# A helical minibinder against a Fulvivirga cyclophilin-like domain

The binder covers a surface of a cyclophilin-like domain-containing protein from Fulvivirga, made up of a short helical stretch and the strands and loops around it. Exposed nonpolar side chains lie there among serines, threonines and acidic residues. All structures and outcomes described here are model predictions, and none comes from an experiment.

Target sequence: MNTDMLTSQIKIIVGSQVFEATLYDNPTSLSLIEQMPFTVELEDYAGKEKIFHPIETLSKTGAPKGADPKVGDIMCYGPWGNIAIFYKNVGYASGLIPMGQMNDIDGFVKALASNSSATFKEDK

Starting binder, 63 residues: SLSDFTSDELIVMLLIPYIAIKALRNNKSEGAIADREAYEEIREIVRPAYKAAQKREAAARNQ

The predicted pose of the binder on its target:
């Protein structure tokens, strides 16, 4: 079975706004889920991504060589250890590890313009 | 001993029962309920070992 097809739901909270994301059931995503709940400051990267560093290092077990992120994708960039949430297409890049996707990327990016702090929590 | 495993090995030991629990979540038989509870117990045993491995590995990187 392709484990990338199995998913978990999480919430991402920016101020009073709640956003939903779906994470794949893979070692990288589970290693982030095991740190939830947490609050981080997101930064803009290159006008295409919102990024943060997780509190603890994420697992890279079974990771592909790279990925081609699409708008809304959540990925880990292995070489730096950060998480990127893409709001623009950037083309294939080596070192990207797919983790999941947000449901409302435009709303999320807009919310971050007013409050760059987000809380991640598992949707049990 | 779980202390002999790396965090990369232990996260897989957490993932497998995590997936199994979700596969059984809609099965209301007594056997399925017992299996989900056993898988949760496995995760509760493994999680502290995973956290400890992360700390050991971080400390080794800082030497």
């Amino acid at each position: 079975m392709n484990t990338d097809m199995l998913t978990s739901q999480i919430k991402i909270i920016v101020g009073s706004q709640v956003f939903e994301a779906t994470l794949y059931d893979n070692p990288t995503s589970l290693s982030l889920i095991e740190q939830m709940p947490f609050t981080v400051e997101l930064e803009d990267y290159a006008g295409k991504e919102k990024i943060f560093h997780p509190i603890e290092t994420l697992s890279k077990t079974g990771a592909p060589k790279g990925a081609d992120p699409k708008v809304g994708d959540i990925m880990c960039y292995g070489p730096w250890g950060n998480i990127a949430i893409f709001y623009k297409n950037v083309g294939y890049a080596s070192g990207l590890i797919p983790m999941g996707q947000m449901n409302d990327i435009d709303g999320f990016v807009k919310a971050l313009a007013s409050n760059s702090s987000a809380t991640f929590k598992e949707d049990k | 001993s779980l202390s002999d495993f790396t965090s990369d090995e232990l996260i897989v030991m957490l993932l497998i029962p995590y997936i199994a629990i979700k596969a059984l979540r809609n099965n209301k038989s007594e056997g399925a309920i017992a299996d989900r509870e056993a898988y949760e117990e496995i995760r509760e045993i493994v999680r502290p070992a995973y956290k400890a491995a992360q700390k050991r590995e971080a400390a080794a990187r800082n030497q």

In the starting complex, binder helix 1 lays I11 and L15 over target P27 and L30. Binder Y18, I19 and K22 continue toward target S8, D25 and E122, while D8 hydrogen bonds to target S59. Binder L14 meets target E34, as do R43, R47, Y50 and K51 from helix 2. Each step mutates the binder and is compared with the parent, the best design up to that point.

## The target's helical face and its acidic edge

In step 1, the predicted change in binding for I11->L is a large decrease. Leucine touches the same target residues as isoleucine, P27, L30 and S31, so the contacts alone do not explain the loss. The two side chains are equal in size but branch at different carbons, and the shape of isoleucine may fit this patch more closely. The parent keeps I11.

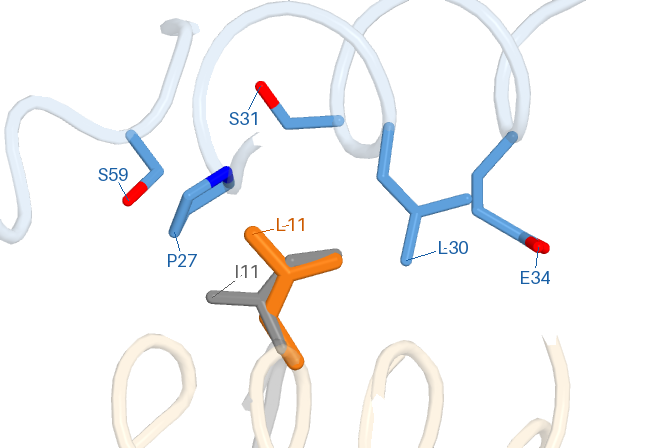
I11->L beside target P27, L30 and S31, with the old side chain in gray, the new one in orange and target residues in blue. The close-ups each come from a single predicted structure, whose polar contacts are dashed; the text goes by what most predictions agree on, which may be fewer bonds.

In step 2, Y50->F renders the binder less potent in the model. The tyrosine on helix 2 rests against target E34, whereas phenylalanine lies against S31. Binder R47 gains packing with E34, and the hydrogen bond from binder D8 moves from target S59 to T61. Removing the hydroxyl appears to reseat the ring and disturb contacts some distance away, and Y50 stays.

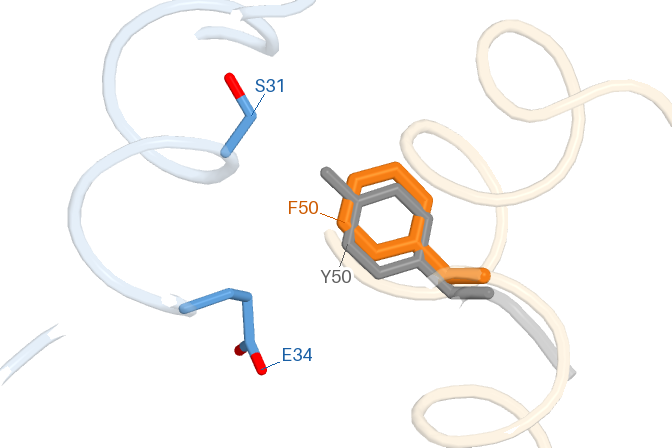
Y50->F with target S31 and E34.

When step 3 applies Y18->E, predicted binding goes down sharply. The parent's tyrosine hydrogen bonds to target S8 and E122 and leans on L30, but the variant cannot be placed reliably on the target. A likely cause is that glutamate gives up the ring and brings negative charge close to target D25 and E122. The mutation is dropped.

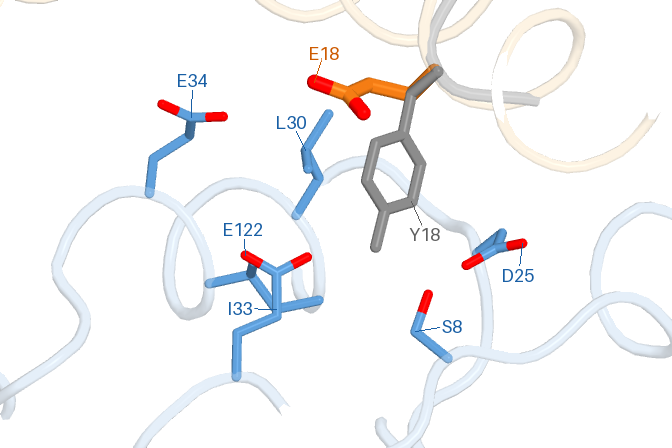
Y18->E laid onto the parent's pose, with target S8, D25, L30 and E122.

Introduced in step 4, E9->Q + R25->K + A32->G + E41->S gives a lower predicted affinity. None of these binder positions holds a lasting contact with the target before or after, yet binder R43 loses its salt bridge to target E34. The effect is probably indirect, perhaps because glycine loosens helix 2, although no single mutation can be blamed. The parent is unchanged.

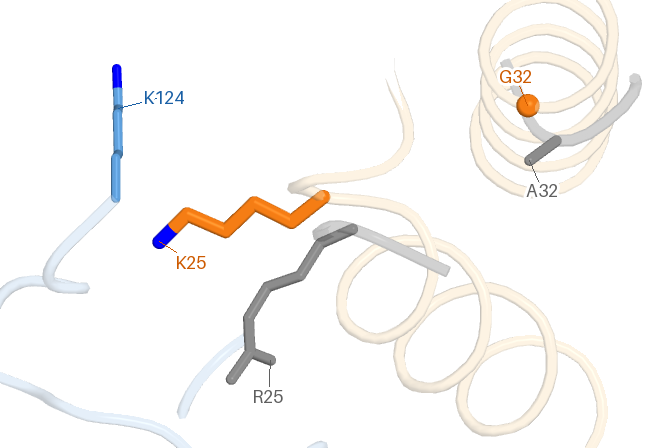
R25->K and A32->G, with target K124.

For Y18->D in step 5, the computed change in binding is a large decrease. As with glutamate, no dependable complex emerges to compare with the tyrosine's contacts at target S8, L30 and E122. That both acids fare so poorly suggests a problem with negative charge at this acidic site, though both also remove the ring. Y18 is retained.

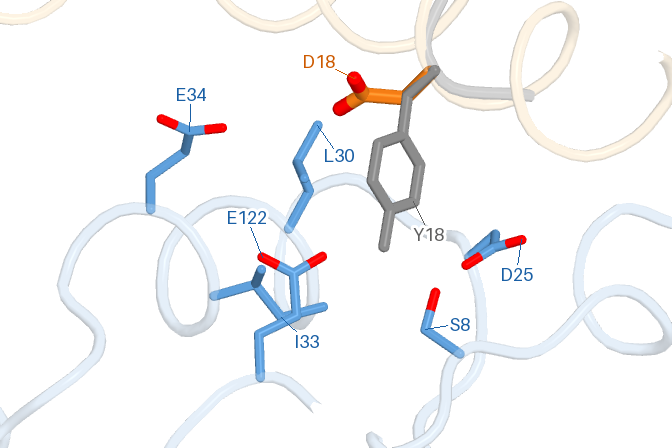
Y18->D laid onto the parent's pose, with target S8, D25, L30 and E122.

In step 6, L14->N + Y18->L + R43->G + R47->N leaves the binder far less potent in prediction, and its position on the target becomes uncertain. The set removes a nonpolar contact and the arginine salt bridges at target E34, along with the hydroxyl that reaches S8 and E122. Any of these losses could contribute, and none of the mutations is kept.

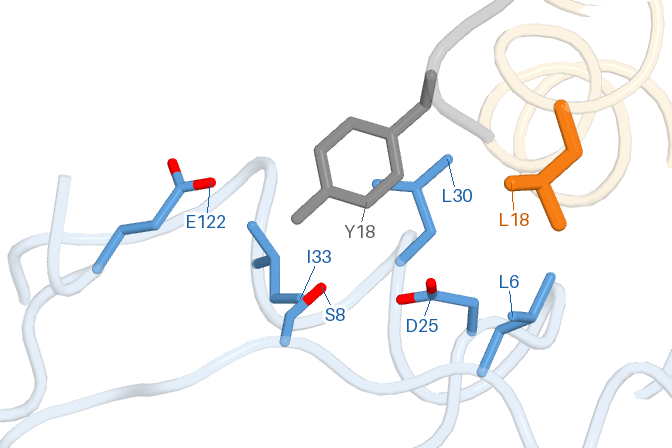
Y18->L laid onto the parent's pose, with target S8, D25, L30 and E122.

## Target E34 and the region around D25

With R43->Y applied in step 7, predicted binding goes up. The arginine's salt bridge to target E34 gives way to a tyrosine that both hydrogen bonds to the glutamate and lies against it. Binder K51 gains a salt bridge to E34, while binder L14 loses its close contact there. With R47 and K51 supplying positive charge, a hydrogen-bonding ring plausibly adds more than another cation does. This variant becomes the parent.

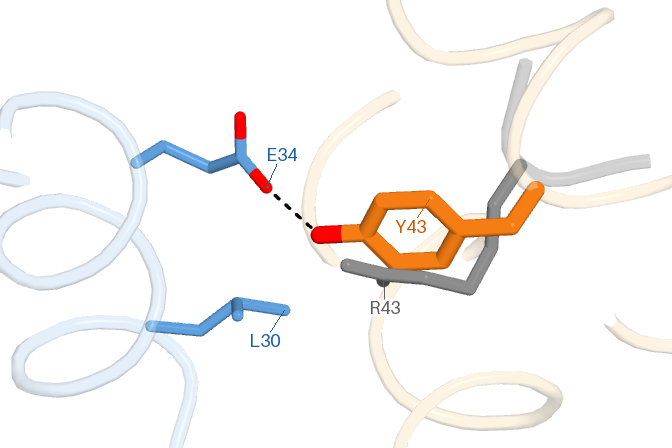
R43->Y with target L30 and E34.

Introduced in step 8, Y18->R + I19->L + R25->K + Q54->L improves the modelled affinity. Like the tyrosine, R18 hydrogen bonds to target S8 and rests on L30, but it also forms salt bridges with D25 and E122, complementing their charge. Binder L19 reaches target L6 as well as D25, where this parent's isoleucine meets only D25.

On helix 2, L54 settles against target E56, which the glutamine only grazes. Binder K25 has no persistent contact, giving up the arginine's faint one with target K124. This step alone cannot divide the credit, and all four mutations pass into the new parent.

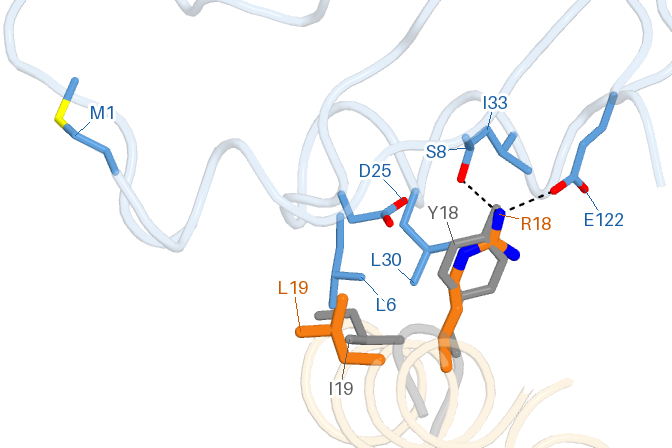
Y18->R and I19->L with target L6, S8, D25, L30 and E122.

For the reversion R18->Y in step 9, the predicted change in binding is a decrease. Tyrosine restores the hydrogen bond to target E122 and keeps the S8 and L30 contacts, but the salt bridges are gone. Binder D8, L15 and R61 also lose contacts with target S59, D25 and T57, respectively. This isolates a contribution from R18, which stays, and supports the inference that the site prefers a positive charge.

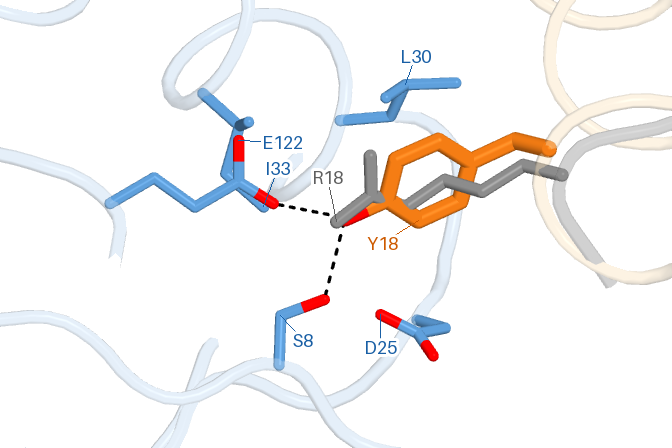
R18->Y with target S8, D25, L30 and E122.

## Helix 2 and the rim of the interface

In step 10, K22->G + Y43->F + R47->K + L54->I makes the binder much less potent in the model. Glycine erases the lysine's hydrogen bonds to target S8 and the T7 backbone, and its salt bridge to D25. Binder F43 and K47 only brush target E34, while I54 preserves the E56 contact.

The D8 hydrogen bond to target S59 also disappears, as do the Y50 contact and the K51 salt bridge at E34. Polar contacts are lost from both binder helices, which probably explains the size of the drop, but the individual effects are unresolved. The set is discarded.

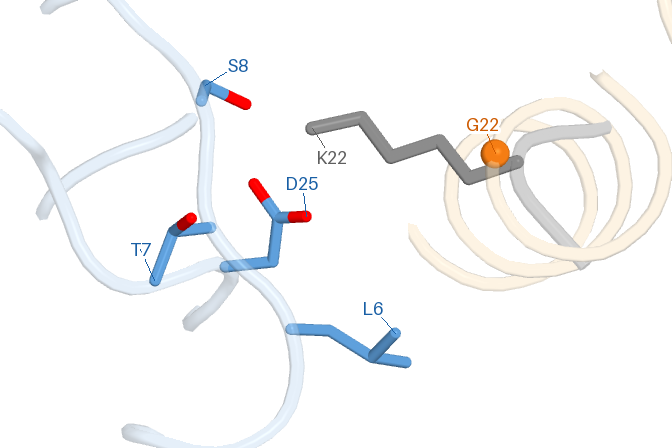
K22->G with target L6, T7, S8 and D25.

If Y50->K is applied, as in step 11, computed binding falls steeply. Although target E34 and E56 are both acidic, the lysine makes only glancing contact with them. Binder K51 loses its backbone hydrogen bond and salt bridge to E34, and binder R61 loses its hydrogen bond to target T57. Together with the phenylalanine result, this suggests that both the ring and the hydroxyl of Y50 help seat helix 2. The tyrosine remains.

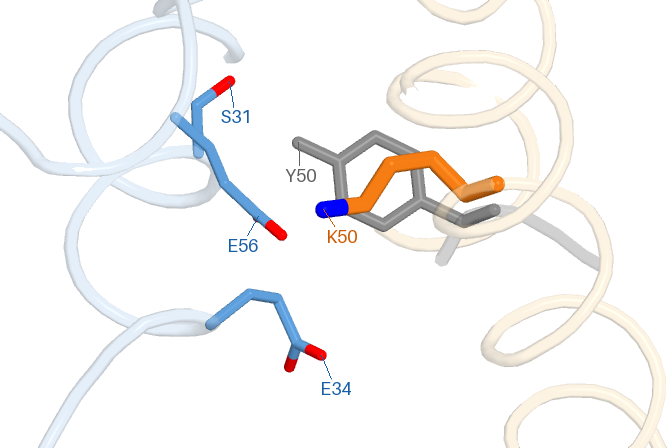
Y50->K with target S31, E34 and E56.

Introduced in step 12, V12->L + L19->Y + Y39->L + L54->Q compromises the predicted affinity. Binder L12 makes fuller contact with target T61 than valine does, and Y19 keeps the L6 and D25 contacts while adding a hydrogen bond to the D25 backbone. Binder Q54 trades packing against target E56 for a hydrogen bond to the T57 backbone, and position 39 stays off the interface.

Against these new contacts, binder K51 loses its salt bridge to target E34. That loss or the missing L54 contact may outweigh the gains, but the cause is unclear. The parent stands.

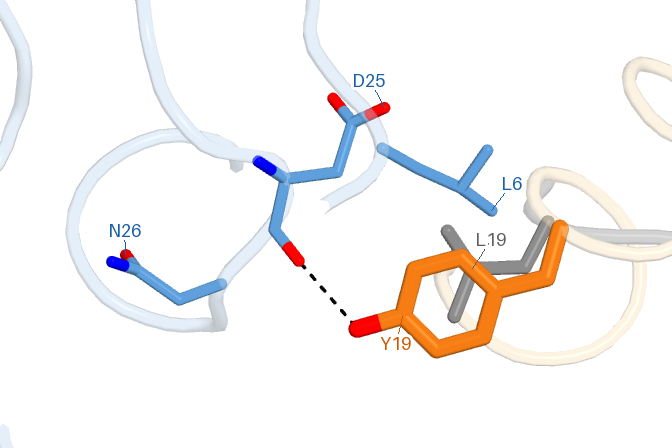
L19->Y with target L6, D25 and N26.

The predicted change in binding for I11->Q + L19->M + R47->N + R61->Y, in step 13, is a large decrease. The model finds no trustworthy binding arrangement. Glutamine puts a polar group where isoleucine covers target P27 and L30, and the arginines that engage target E34 and T57 are removed. Methionine at least keeps position 19 nonpolar. The result fits the sensitivity of position 11 in step 1 without isolating it, and the set is dropped.

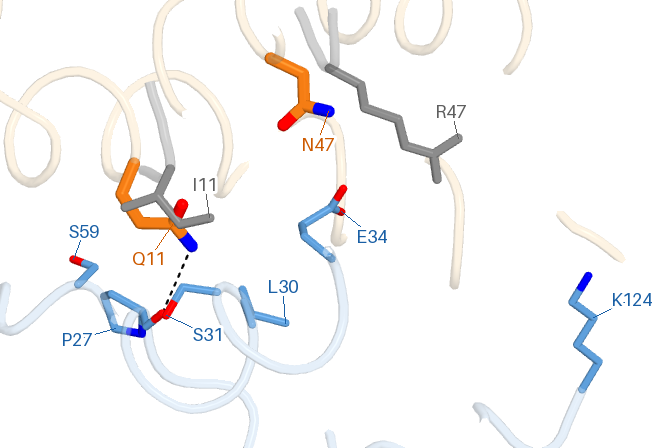
I11->Q and R47->N with target P27, L30, S31 and E34.

In step 14, R18->W + L19->D + K51->R + R61->Q renders the binder far less potent in prediction, again without a reliable placement. Tryptophan cannot form the R18 salt bridges, and aspartate puts a negative charge where leucine meets target L6 and D25. Worse charge matching is a reasonable inference, although the changes facing target E34 and T57 may also matter. Nothing is carried forward.

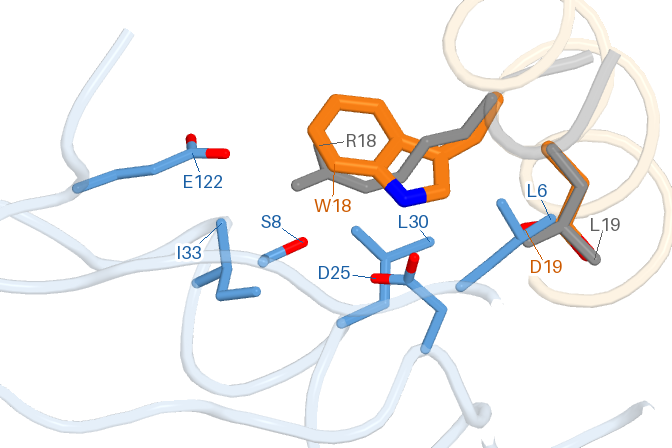
R18->W and L19->D laid onto the parent's pose, with target L6, S8, D25 and E122.

## Binder side chains beside target E34

When step 15 applies R47->N alone, predicted binding goes down. Asparagine hydrogen bonds to target E34 but lacks the arginine's salt bridge and packing. Binder K51 gains packing with E34, and binder I11 loses contact with target P27. The arginine's hold on E34 seems worth more than any repulsion from the nearby target K124, and R47 is kept.

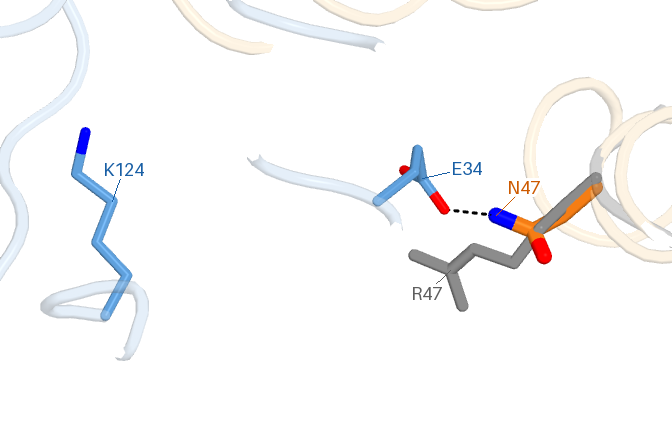
R47->N with target E34 and K124.

Introduced in step 16, L14->M leaves the predicted affinity about the same. Leucine only skims target L30 and E34, whereas methionine rests against E34, but binder I11 loses its contact with target P27. The gain and loss may offset each other, and the parent keeps L14.

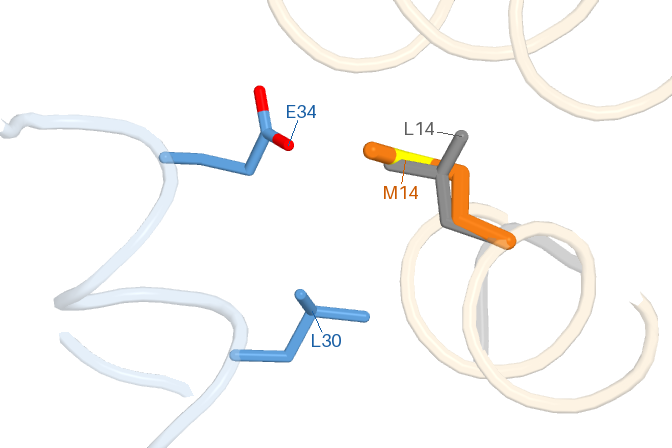
L14->M with target L30 and E34.

## The interface as a whole

The best design overall comes from step 8 and differs from the start by Y18->R + I19->L + R25->K + R43->Y + Q54->L. It is predicted to bind far better than the starting design, and its interface is modelled with confidence.

Final binder: SLSDFTSDELIVMLLIPRLAIKALKNNKSEGAIADREAYEEIYEIVRPAYKAALKREAAARNQ

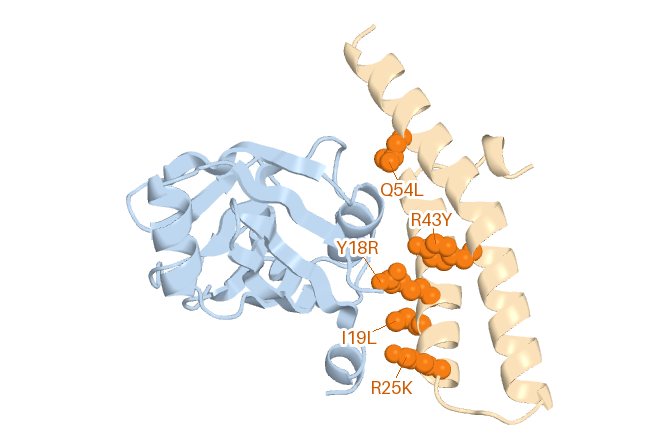
The final complex, with the target in pale blue, the binder in pale orange and the side chains that differ from the start as orange spheres.

On helix 1, the predictions favor nonpolar cover for target P27 and L30, specifically isoleucine at binder position 11, where even leucine is costly. Binder L15 shares this patch but is never varied. Toward target S8, D25 and E122, they favor a long, positive side chain at position 18, with arginine ahead of tyrosine and both acids far behind. Binder L19 and K22 complete this region, though their value is tested only alongside other mutations.

On helix 2, the predictions favor surrounding target E34 with tyrosines at binder positions 43 and 50 and arginine at 47, accompanied by K51. Binder D8, L54 and R61 add peripheral contacts with target S59, E56 and T57, and position 14 accepts leucine or methionine.

The predictions disfavor acids facing target D25 and E122, replacing Y50 with phenylalanine or lysine, and shortening R47 to asparagine. They also caution against assuming that a nearby target acid always calls for a cation, or that positions off the interface can be changed freely.